Reading a nanobody interface on a bacterial MoaD/ThiS family protein

A phenylalanine sits on a strand near the end of our target, a bacterial MoaD/ThiS family protein, and side chains from the nanobody's CDR1, CDR2 and framework gather around its ring. Every structure and outcome here is computed, with predictions standing in for experiments.

Here is the target: MQIEIKLFTQLKQYLPDPALVGSSRLLEIAEPATVKDVFKKLGIPLEMPKVIMINERQGAMDDELAANDRLTIFPSVGGG

And here is the starting nanobody: EVQLVESGGGLVQAGGSLRLSCVASGITISDRLLAWYRQPPGNERDWVATIIDDDTYYADSVKGRFTVSRDNAKNTLYLQMNSLEPEDTATYYCWDDRSQIWGQGTLVTVSS

Here is the predicted structure of the unmutated complex.
Amino acid sequence: MQIEIKLFTQLKQYLPDPALVGSSRLLEIAEPATVKDVFKKLGIPLEMPKVIMINERQGAMDDELAANDRLTIFPSVGGG
Amino acid sequence: EVQLVESGGGLVQAGGSLRLSCVASGITISDRLLAWYRQPPGNERDWVATIIDDDTYYADSVKGRFTVSRDNAKNTLYLQMNSLEPEDTATYYCWDDRSQIWGQGTLVTVSS
């Protein structure tokens, strides 16, 4: 399935083709997939403090993604 | 040095509105990740809203009621809070990701 991923700040280094302009990429991932599976695929550290947004709603690492979902991740303060 | 100073807190009845300000010095607020957090009495700080470039993001509990914005000319971050509820009672803090600096906070009390 295809999803849109959007990463900001230091997280942009984990985008496919990180040298390209922009914070968004289309990502192909095997179904079923969670937010954690996307982190693993891209090599994003699982333990970093972050906010996860799925289609403008707050999400979590174990949430399942659907085709054409927009996943946005950015830094937050530490702890939970 | 980097400083963030929040203001605009106060006592308001449920259903009311407030606008918080965060004046920055020592940094230019453009092209930064800036955020509002809040700490309810006796609880941990919770994320409220983030602004990155022209993009804004909100916690589910405030979406549709709160608006984050910035005025680069005044070097100021804003939080417009509408339809306030007693559960919004907290000390509100602004935060800059790059410097990891917090403001000192402004208290918002929402009475029923």
């Amino acid at each position: 399935m295809q999803i849109e991923i959007k990463l900001f700040t230091q997280l942009k280094q984990y985008l496919p083709d990180p040298a390209l302009v922009g914070s968004s990429r289309l990502l192909e991932i095997a179904e079923p997939a969670t937010v954690k599976d996307v982190f693993k695929k891209l090599g994003i550290p699982l333990e970093m403090p972050k906010v996860i947004m799925i289609n403008e709603r707050q999400g979590a690492m174990d949430d399942e993604l659907a085709a054409n979902d927009r996943l946005t991740i950015f830094p937050s303060v530490g702890g939970g | 040095e980097v400083q963030l100073v929040e203001s605009g807190g106060g006592l308001v009845q449920a259903g009311g509105s407030l606008r918080l300000s965060c004046v920055a010095s020592g940094i230019t607020i453009s092209d930064r990740l800036l955020a509002w957090y809040r700490q309810p009495p006796g609880n941990e700080r919770d994320w409220v809203a983030t602004i990155i470039d022209d993009d804004t993001y909100y916690a589910d509990s405030v979406k549709g009621r709160f608006t984050v914005s910035r005025d680069n000319a005044k070097n100021t971050l804003y939080l417009q809070m509408n339809s306030l509820e007693p559960e919004d009672t907290a000390t509100y803090y602004c935060w800059d990701d790059r410097s990891q600096i917090w403001g000192q906070g402004t208290l918002v009390t929402v009475s029923s």

Numbering runs sequentially along each chain, with no antibody scheme. That ring is target Phe74, and binder residues Leu33, Trp47, Thr50, Ile52 and Tyr57 all lean on it. The last two also touch target Phe8, on another strand. Binder Asp55 pairs with target Lys6, while CDR3 lies against target Pro75, Ser76 and Val77. Each candidate is built on the running best, initially this starting design.

We begin by assessing T50L with I52Q, and the predicted verdict is strongly detrimental. In CDR2, Thr50 rests against target Phe74 and Ile52 against both phenylalanines. The variant cannot be placed reliably on the target, so we have no new contacts to read. A larger side chain at 50 may crowd the rings, or a polar amide at 52 may suit them poorly.

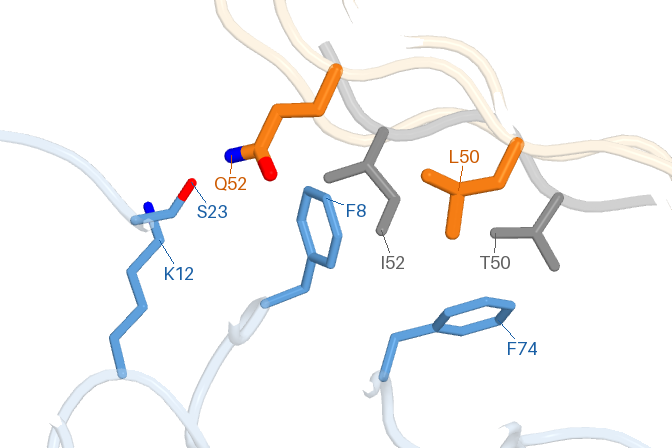
T50L and I52Q near target Phe8 and Phe74, with old side chains in gray, new ones in orange and target residues in blue. In every panel, a dashed line is a polar contact in that particular model; a bond that most other predictions lack is treated as absent in the text.

On the next prediction, I52L with Y57I would make binding much weaker. Binder Tyr57, also in CDR2, normally spreads across target Phe8, Thr72 and Phe74. Again no dependable arrangement of the complex emerges. Both replacements are hydrophobic, which suggests that this patch asks for a particular shape as well as a greasy surface.

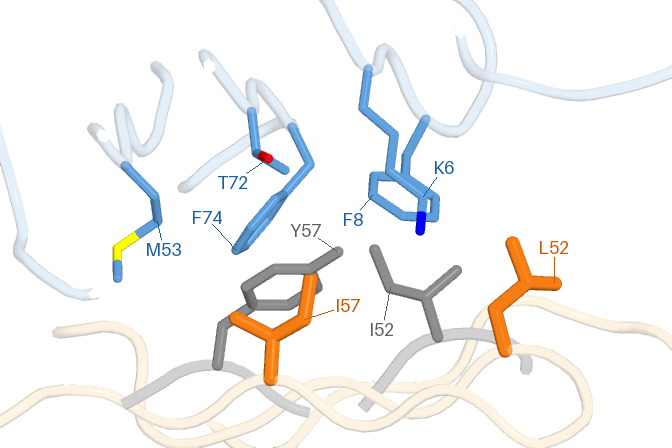
I52L and Y57I beside target Phe8, Thr72 and Phe74.

Computed against the running best, I52V with Y57F comes out positive for binding. The smaller Val52 keeps target Phe8 and gives up Phe74, while Phe57 covers the same residues the tyrosine did. Perhaps a compact branched side chain lets the neighbouring rings settle more comfortably, although the contacts do not reveal which substitution helps. Both are carried forward in the new running best.

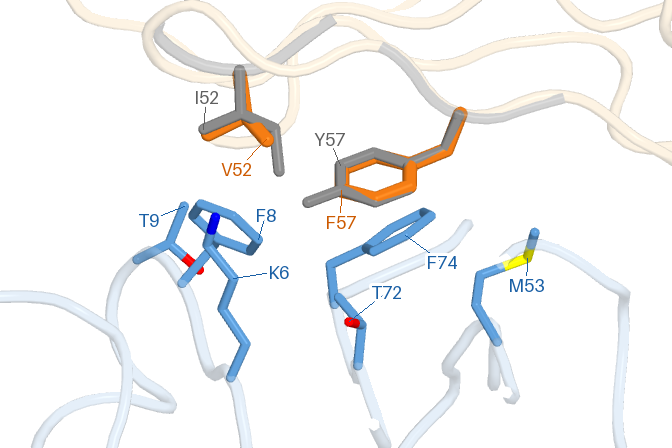
I52V and Y57F with target Phe8, Thr72 and Phe74.

If the binder is given L33I and D97H, it is expected to bind the target far worse. Leu33 in CDR1 lies against target Thr9 and Phe74, whereas isoleucine meets Gln10 and Pro75 instead. In CDR3, His97 touches target Pro75 just as the aspartate did, but lacks its negative charge. Either the departure from Phe74 or the lost charge could be responsible.

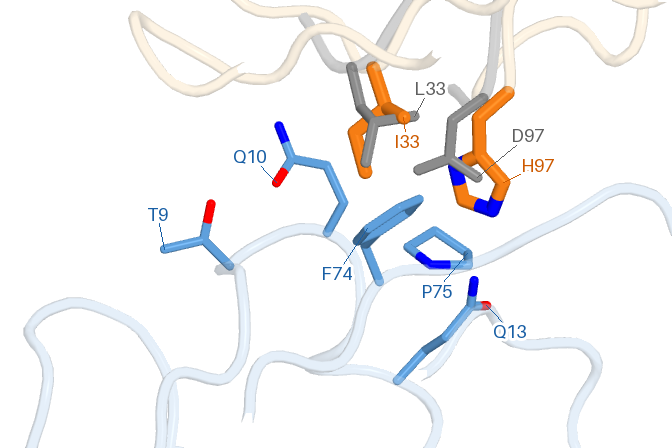
L33I and D97H among target Thr9, Gln10, Phe74 and Pro75.

According to the structural model, D55N with F57W sharply decreases binding. Asp55 in CDR2 forms a salt bridge with target Lys6 and, in the running best, also rests on Phe8; neutral asparagine hardly reaches either. Trp57 retains the old ring's contacts and adds target Met53. The broken charge pair may be costly, or the larger ring may fit awkwardly despite its reach.

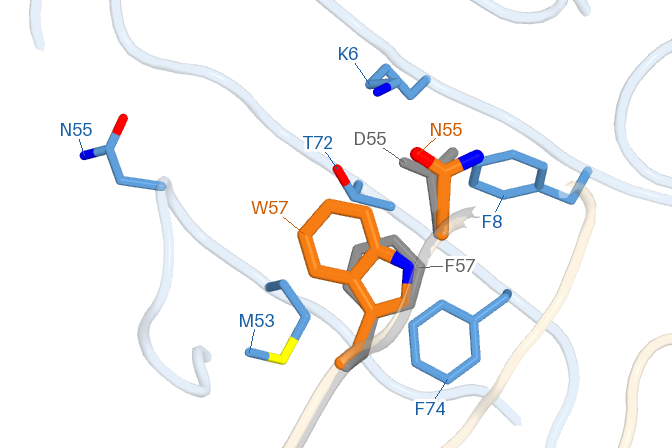
D55N and F57W near target Lys6, Phe8, Met53 and Phe74.

For the variant with V52P and D53S, the modelled interface binds worse. Both CDR2 positions touch target Phe8 in the running best. Proline maintains that contact, while the short serine only grazes the ring. Thinner coverage of Phe8 is a plausible cause, and proline may also constrain the loop's backbone.

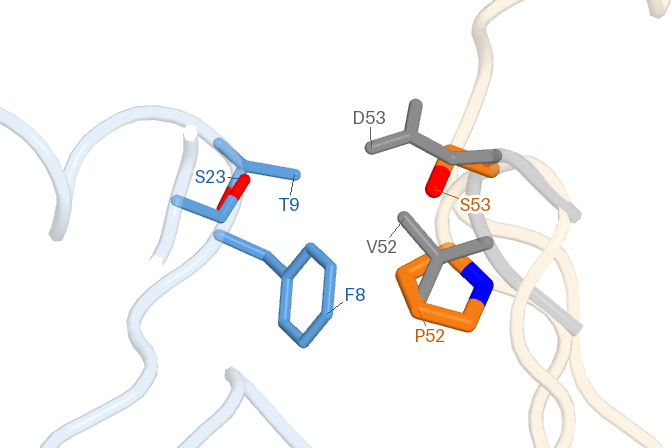
V52P and D53S beside target Phe8, Thr9 and Ser23.

We assess F57Y with D97E, and the predicted verdict is beneficial. The restored tyrosine meets target Phe8, Thr72 and Phe74, as phenylalanine did. Glu97 keeps the acidic charge and the contact with target Pro75, and with its extra methylene it also reaches Thr9. That reach is an appealing explanation, but the tyrosine hydroxyl could contribute too. This becomes the running best, carrying Val52, Tyr57 and Glu97.

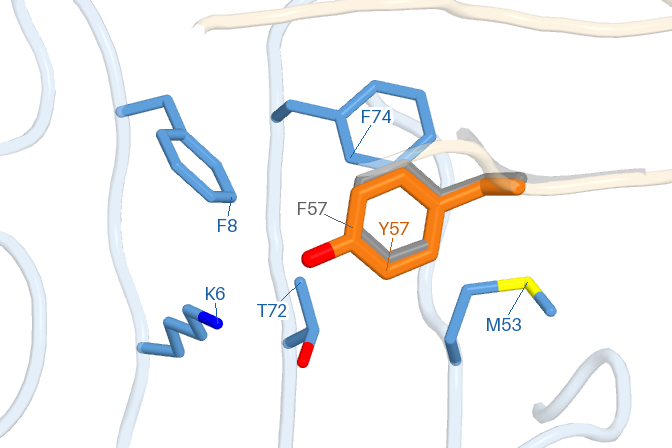
F57Y against target Phe8, Thr72 and Phe74.

On this prediction, T50Y with Y57Q would leave binding far weaker. Thr50 and Tyr57 both touch target Phe74 beforehand; afterward the binder has no trustworthy placement. One reading is that a bulky ring does not fit the threonine's space, and another is that flexible, polar glutamine cannot replace the flat face at 57.

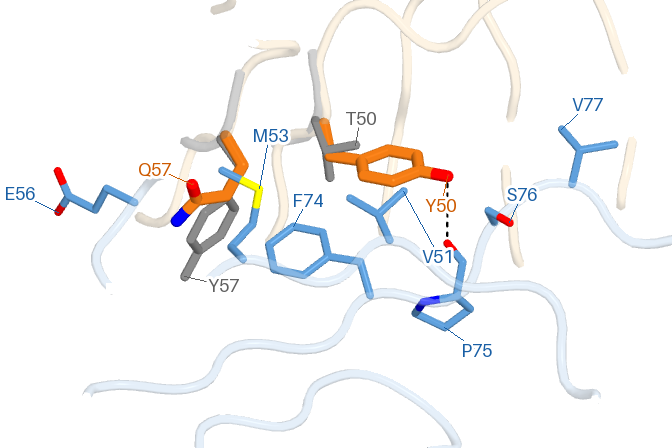
T50Y and Y57Q near target Val51, Met53 and Phe74.

Computed against the running best, Y57H with A59L is strongly negative for binding. The smaller, more polar histidine holds target Phe74 but loses Phe8 and Thr72. Position 59 in CDR2 only brushes target Gln58, whether alanine or leucine. Elsewhere, binder Asp53 leaves Phe8, and binder Asp60 loses a backbone hydrogen bond to Gln58 while picking up target Arg57. The cost may therefore be spread along the loop.

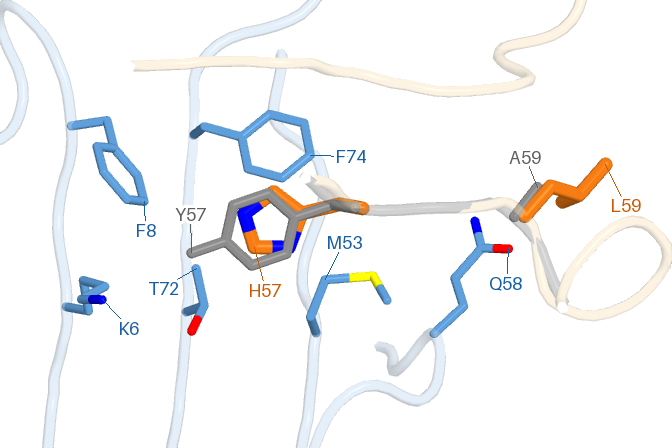
Y57H and A59L with target Phe8, Gln58, Thr72 and Phe74.

Give the binder D53H and Y57F, and it is predicted to bind the target worse. Phe57 preserves the tyrosine's packing partners, but where Asp53 lay on target Phe8, histidine finds no lasting contact. That points toward position 53, although we cannot exclude a cost from removing the hydroxyl at 57.

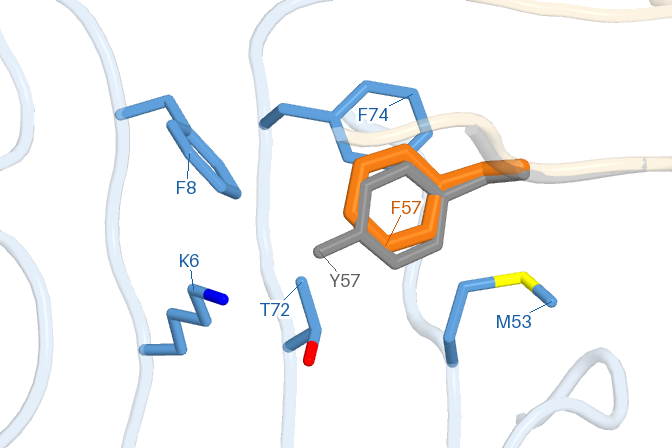
Y57F beside target Phe8, Thr72 and Phe74.

According to the model, D55V with Y57F decreases binding. The ring at 57 again keeps its partners. Val55, however, loses both the salt bridge to target Lys6 and the contact with Phe8, and binder Glu97 slips off target Thr9. Binder Asp53 gains a salt bridge with target Lys12, which apparently does not make up the difference.

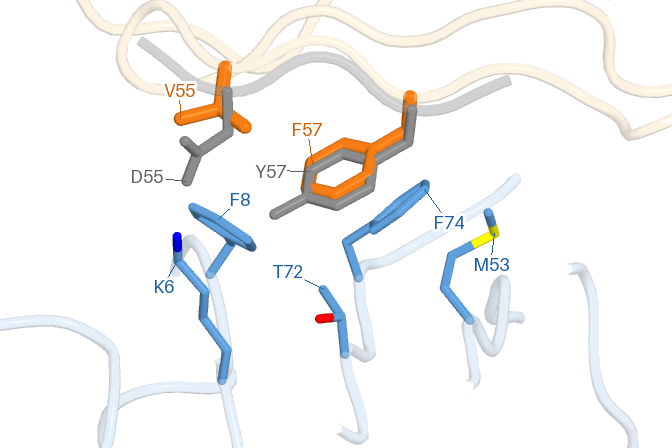
D55V and Y57F near target Lys6, Phe8 and Phe74.

For the candidate with D53T and E97Y, the interface is predicted to bind worse. Tyr97 keeps the glutamate's contacts with target Thr9 and Pro75 and adds a hydrogen bond to Gln10. Thr53, meanwhile, scarcely meets target Phe8, where the aspartate rested. That loss, or the removal of the negative charges, seems to outweigh the new bond.

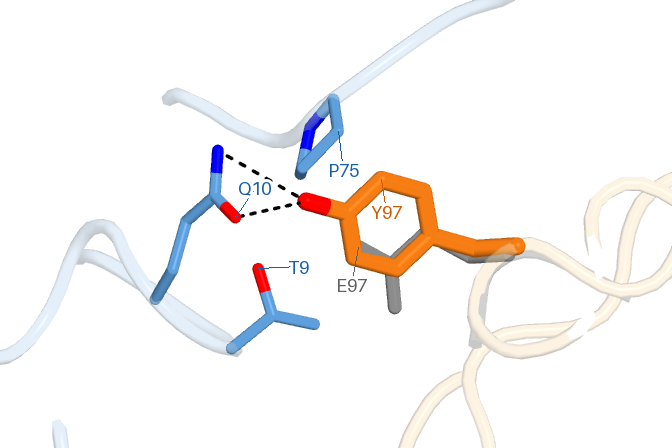
E97Y with target Thr9, Gln10 and Pro75.

We assess A59Q with W95I, and the computed verdict is strongly detrimental. Gln59 now rests against target Gln58, which alanine hardly reached, and binder Tyr57 adds target Met53. But Trp95 in CDR3 spanned target Ser76 and Val77, and isoleucine retains only Val77. A broad indole may cover this loop in a way that a compact side chain cannot.

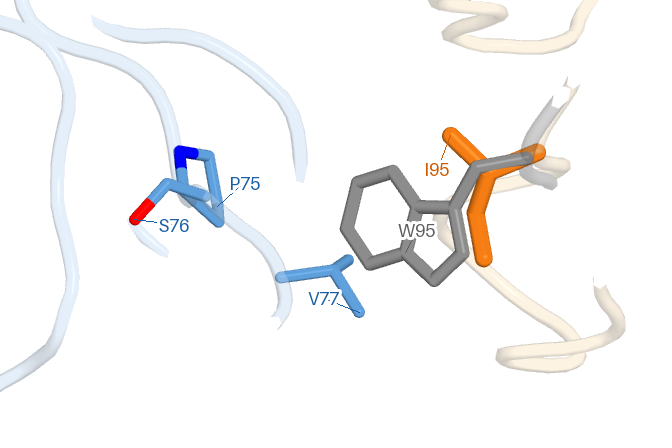
W95I beside target Pro75, Ser76 and Val77.

On this prediction, L33T with V52G would weaken binding greatly. Thr33 gives up leucine's hold on target Thr9 and Phe74, merely skimming Phe8 and Thr9. Gly52, with no side chain, nearly loses Phe8, and binder Asp53 and Asp55 come away from that ring too. Trimming these positions probably leaves the aromatic patch poorly covered.

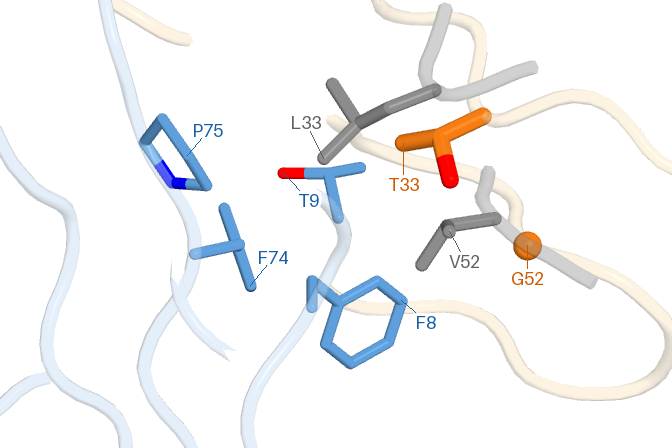
L33T and V52G among target Phe8, Thr9 and Phe74.

Computed against the running best, A59Q with W95M is heavily negative for binding. Gln59 again gains target Gln58, while methionine, like isoleucine, keeps Val77 and loses Ser76. Binder Asp53 also leaves target Phe8. A flexible chain seems no substitute for the indole, but both tryptophan replacements come with A59Q, so the glutamine could share the blame.

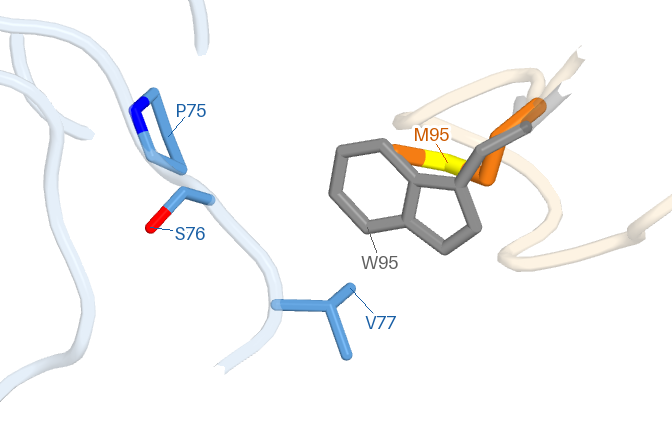
W95M near target Pro75, Ser76 and Val77.

If the binder is given D53E and D55L, it is expected to bind about as before. Leu55 surrenders the salt bridge to target Lys6 but stays on Phe8. Glu53 also stays on Phe8, and adds a salt bridge to target Lys12 and a hydrogen bond to Ser23. Gains and losses may cancel, suggesting that the Lys6 pairing can be traded while Phe8 remains covered. Neither substitution is carried forward.

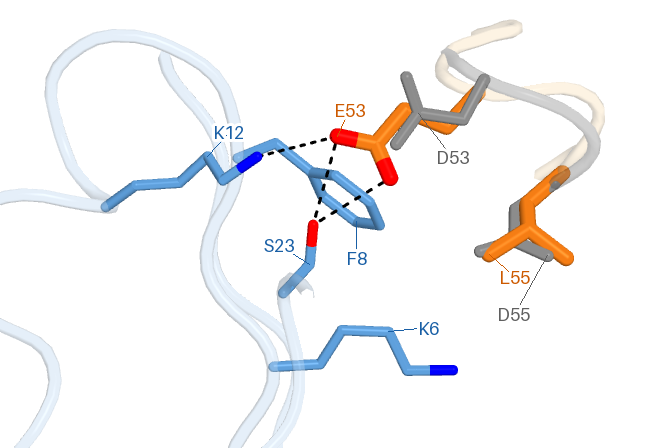
D53E and D55L with target Lys6, Phe8, Lys12 and Ser23.

According to the structural model, L33P with Y58V greatly decreases binding. Pro33 keeps target Thr9 but loses Phe74, and binder Asp53 leaves target Phe8. Tyr58 in CDR2 only skirts target Met53 and Gln58, and valine skirts just Met53. As with isoleucine and threonine at 33, the lost Phe74 contact is a likely cause, though altered loop shape could also matter.

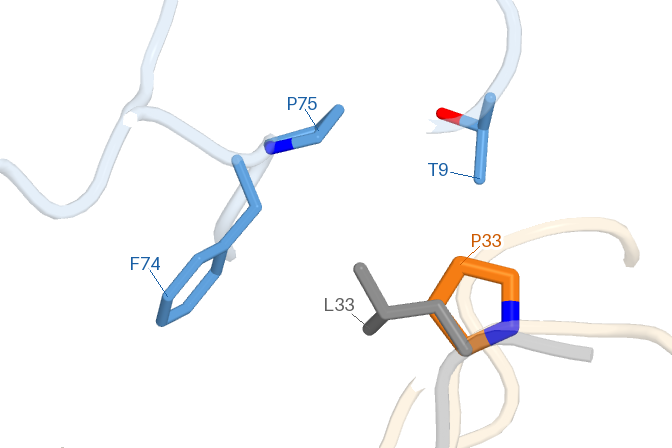
L33P beside target Thr9, Phe74 and Pro75.

The best design overall is the candidate made with F57Y and D97E. Since position 57 returns to tyrosine, it differs from the start only by I52V and D97E. It is predicted to bind far better than the starting nanobody, with a confidently modelled interface.

Here is its sequence: EVQLVESGGGLVQAGGSLRLSCVASGITISDRLLAWYRQPPGNERDWVATIVDDDTYYADSVKGRFTVSRDNAKNTLYLQMNSLEPEDTATYYCWDERSQIWGQGTLVTVSS

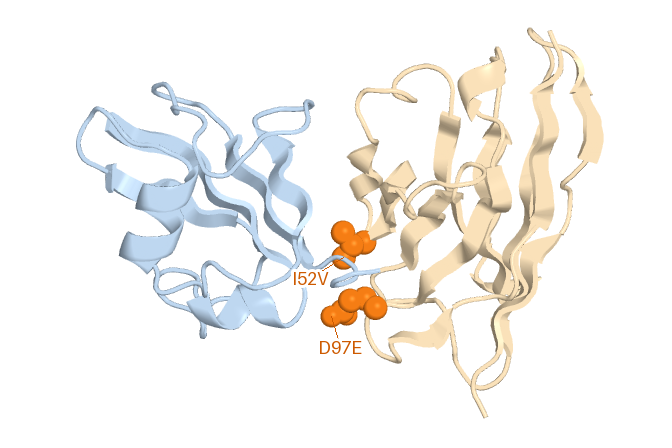
The whole final complex, with the target in pale blue, the binder in pale orange and the side chains from I52V and D97E as orange spheres.

So what does this target want? The substitutions come in pairs, so lessons about single positions remain inferences. Above all, the predictions favor closely fitted cover over target Phe8 and Phe74: leucine at binder position 33, a small threonine at 50, a compact valine at 52, and tyrosine or perhaps phenylalanine at 57. At the rim, they favor an acidic residue at 53 that stays on Phe8, and aspartate at 55 facing target Lys6, although leucine there is tolerated alongside Glu53. In CDR3 they favor tryptophan at 95 across target Ser76 and Val77, and glutamate at 97 reaching Thr9 and Pro75.

The binder's framework supplies contacts that no candidate tests directly. Trp47 lies across target Val51, Met53, Gln58 and Phe74, while Tyr37 and Trp102 meet target Val77. Asp60 hydrogen bonds to target Gln58, and Lys63 pairs with target Glu56.

The predictions disfavor designs that add bulk at 50, pull position 33 away from Phe74, replace the six-membered ring at 57, remove the indole at 95 or uncover Phe8, even when those designs pick up a new contact elsewhere.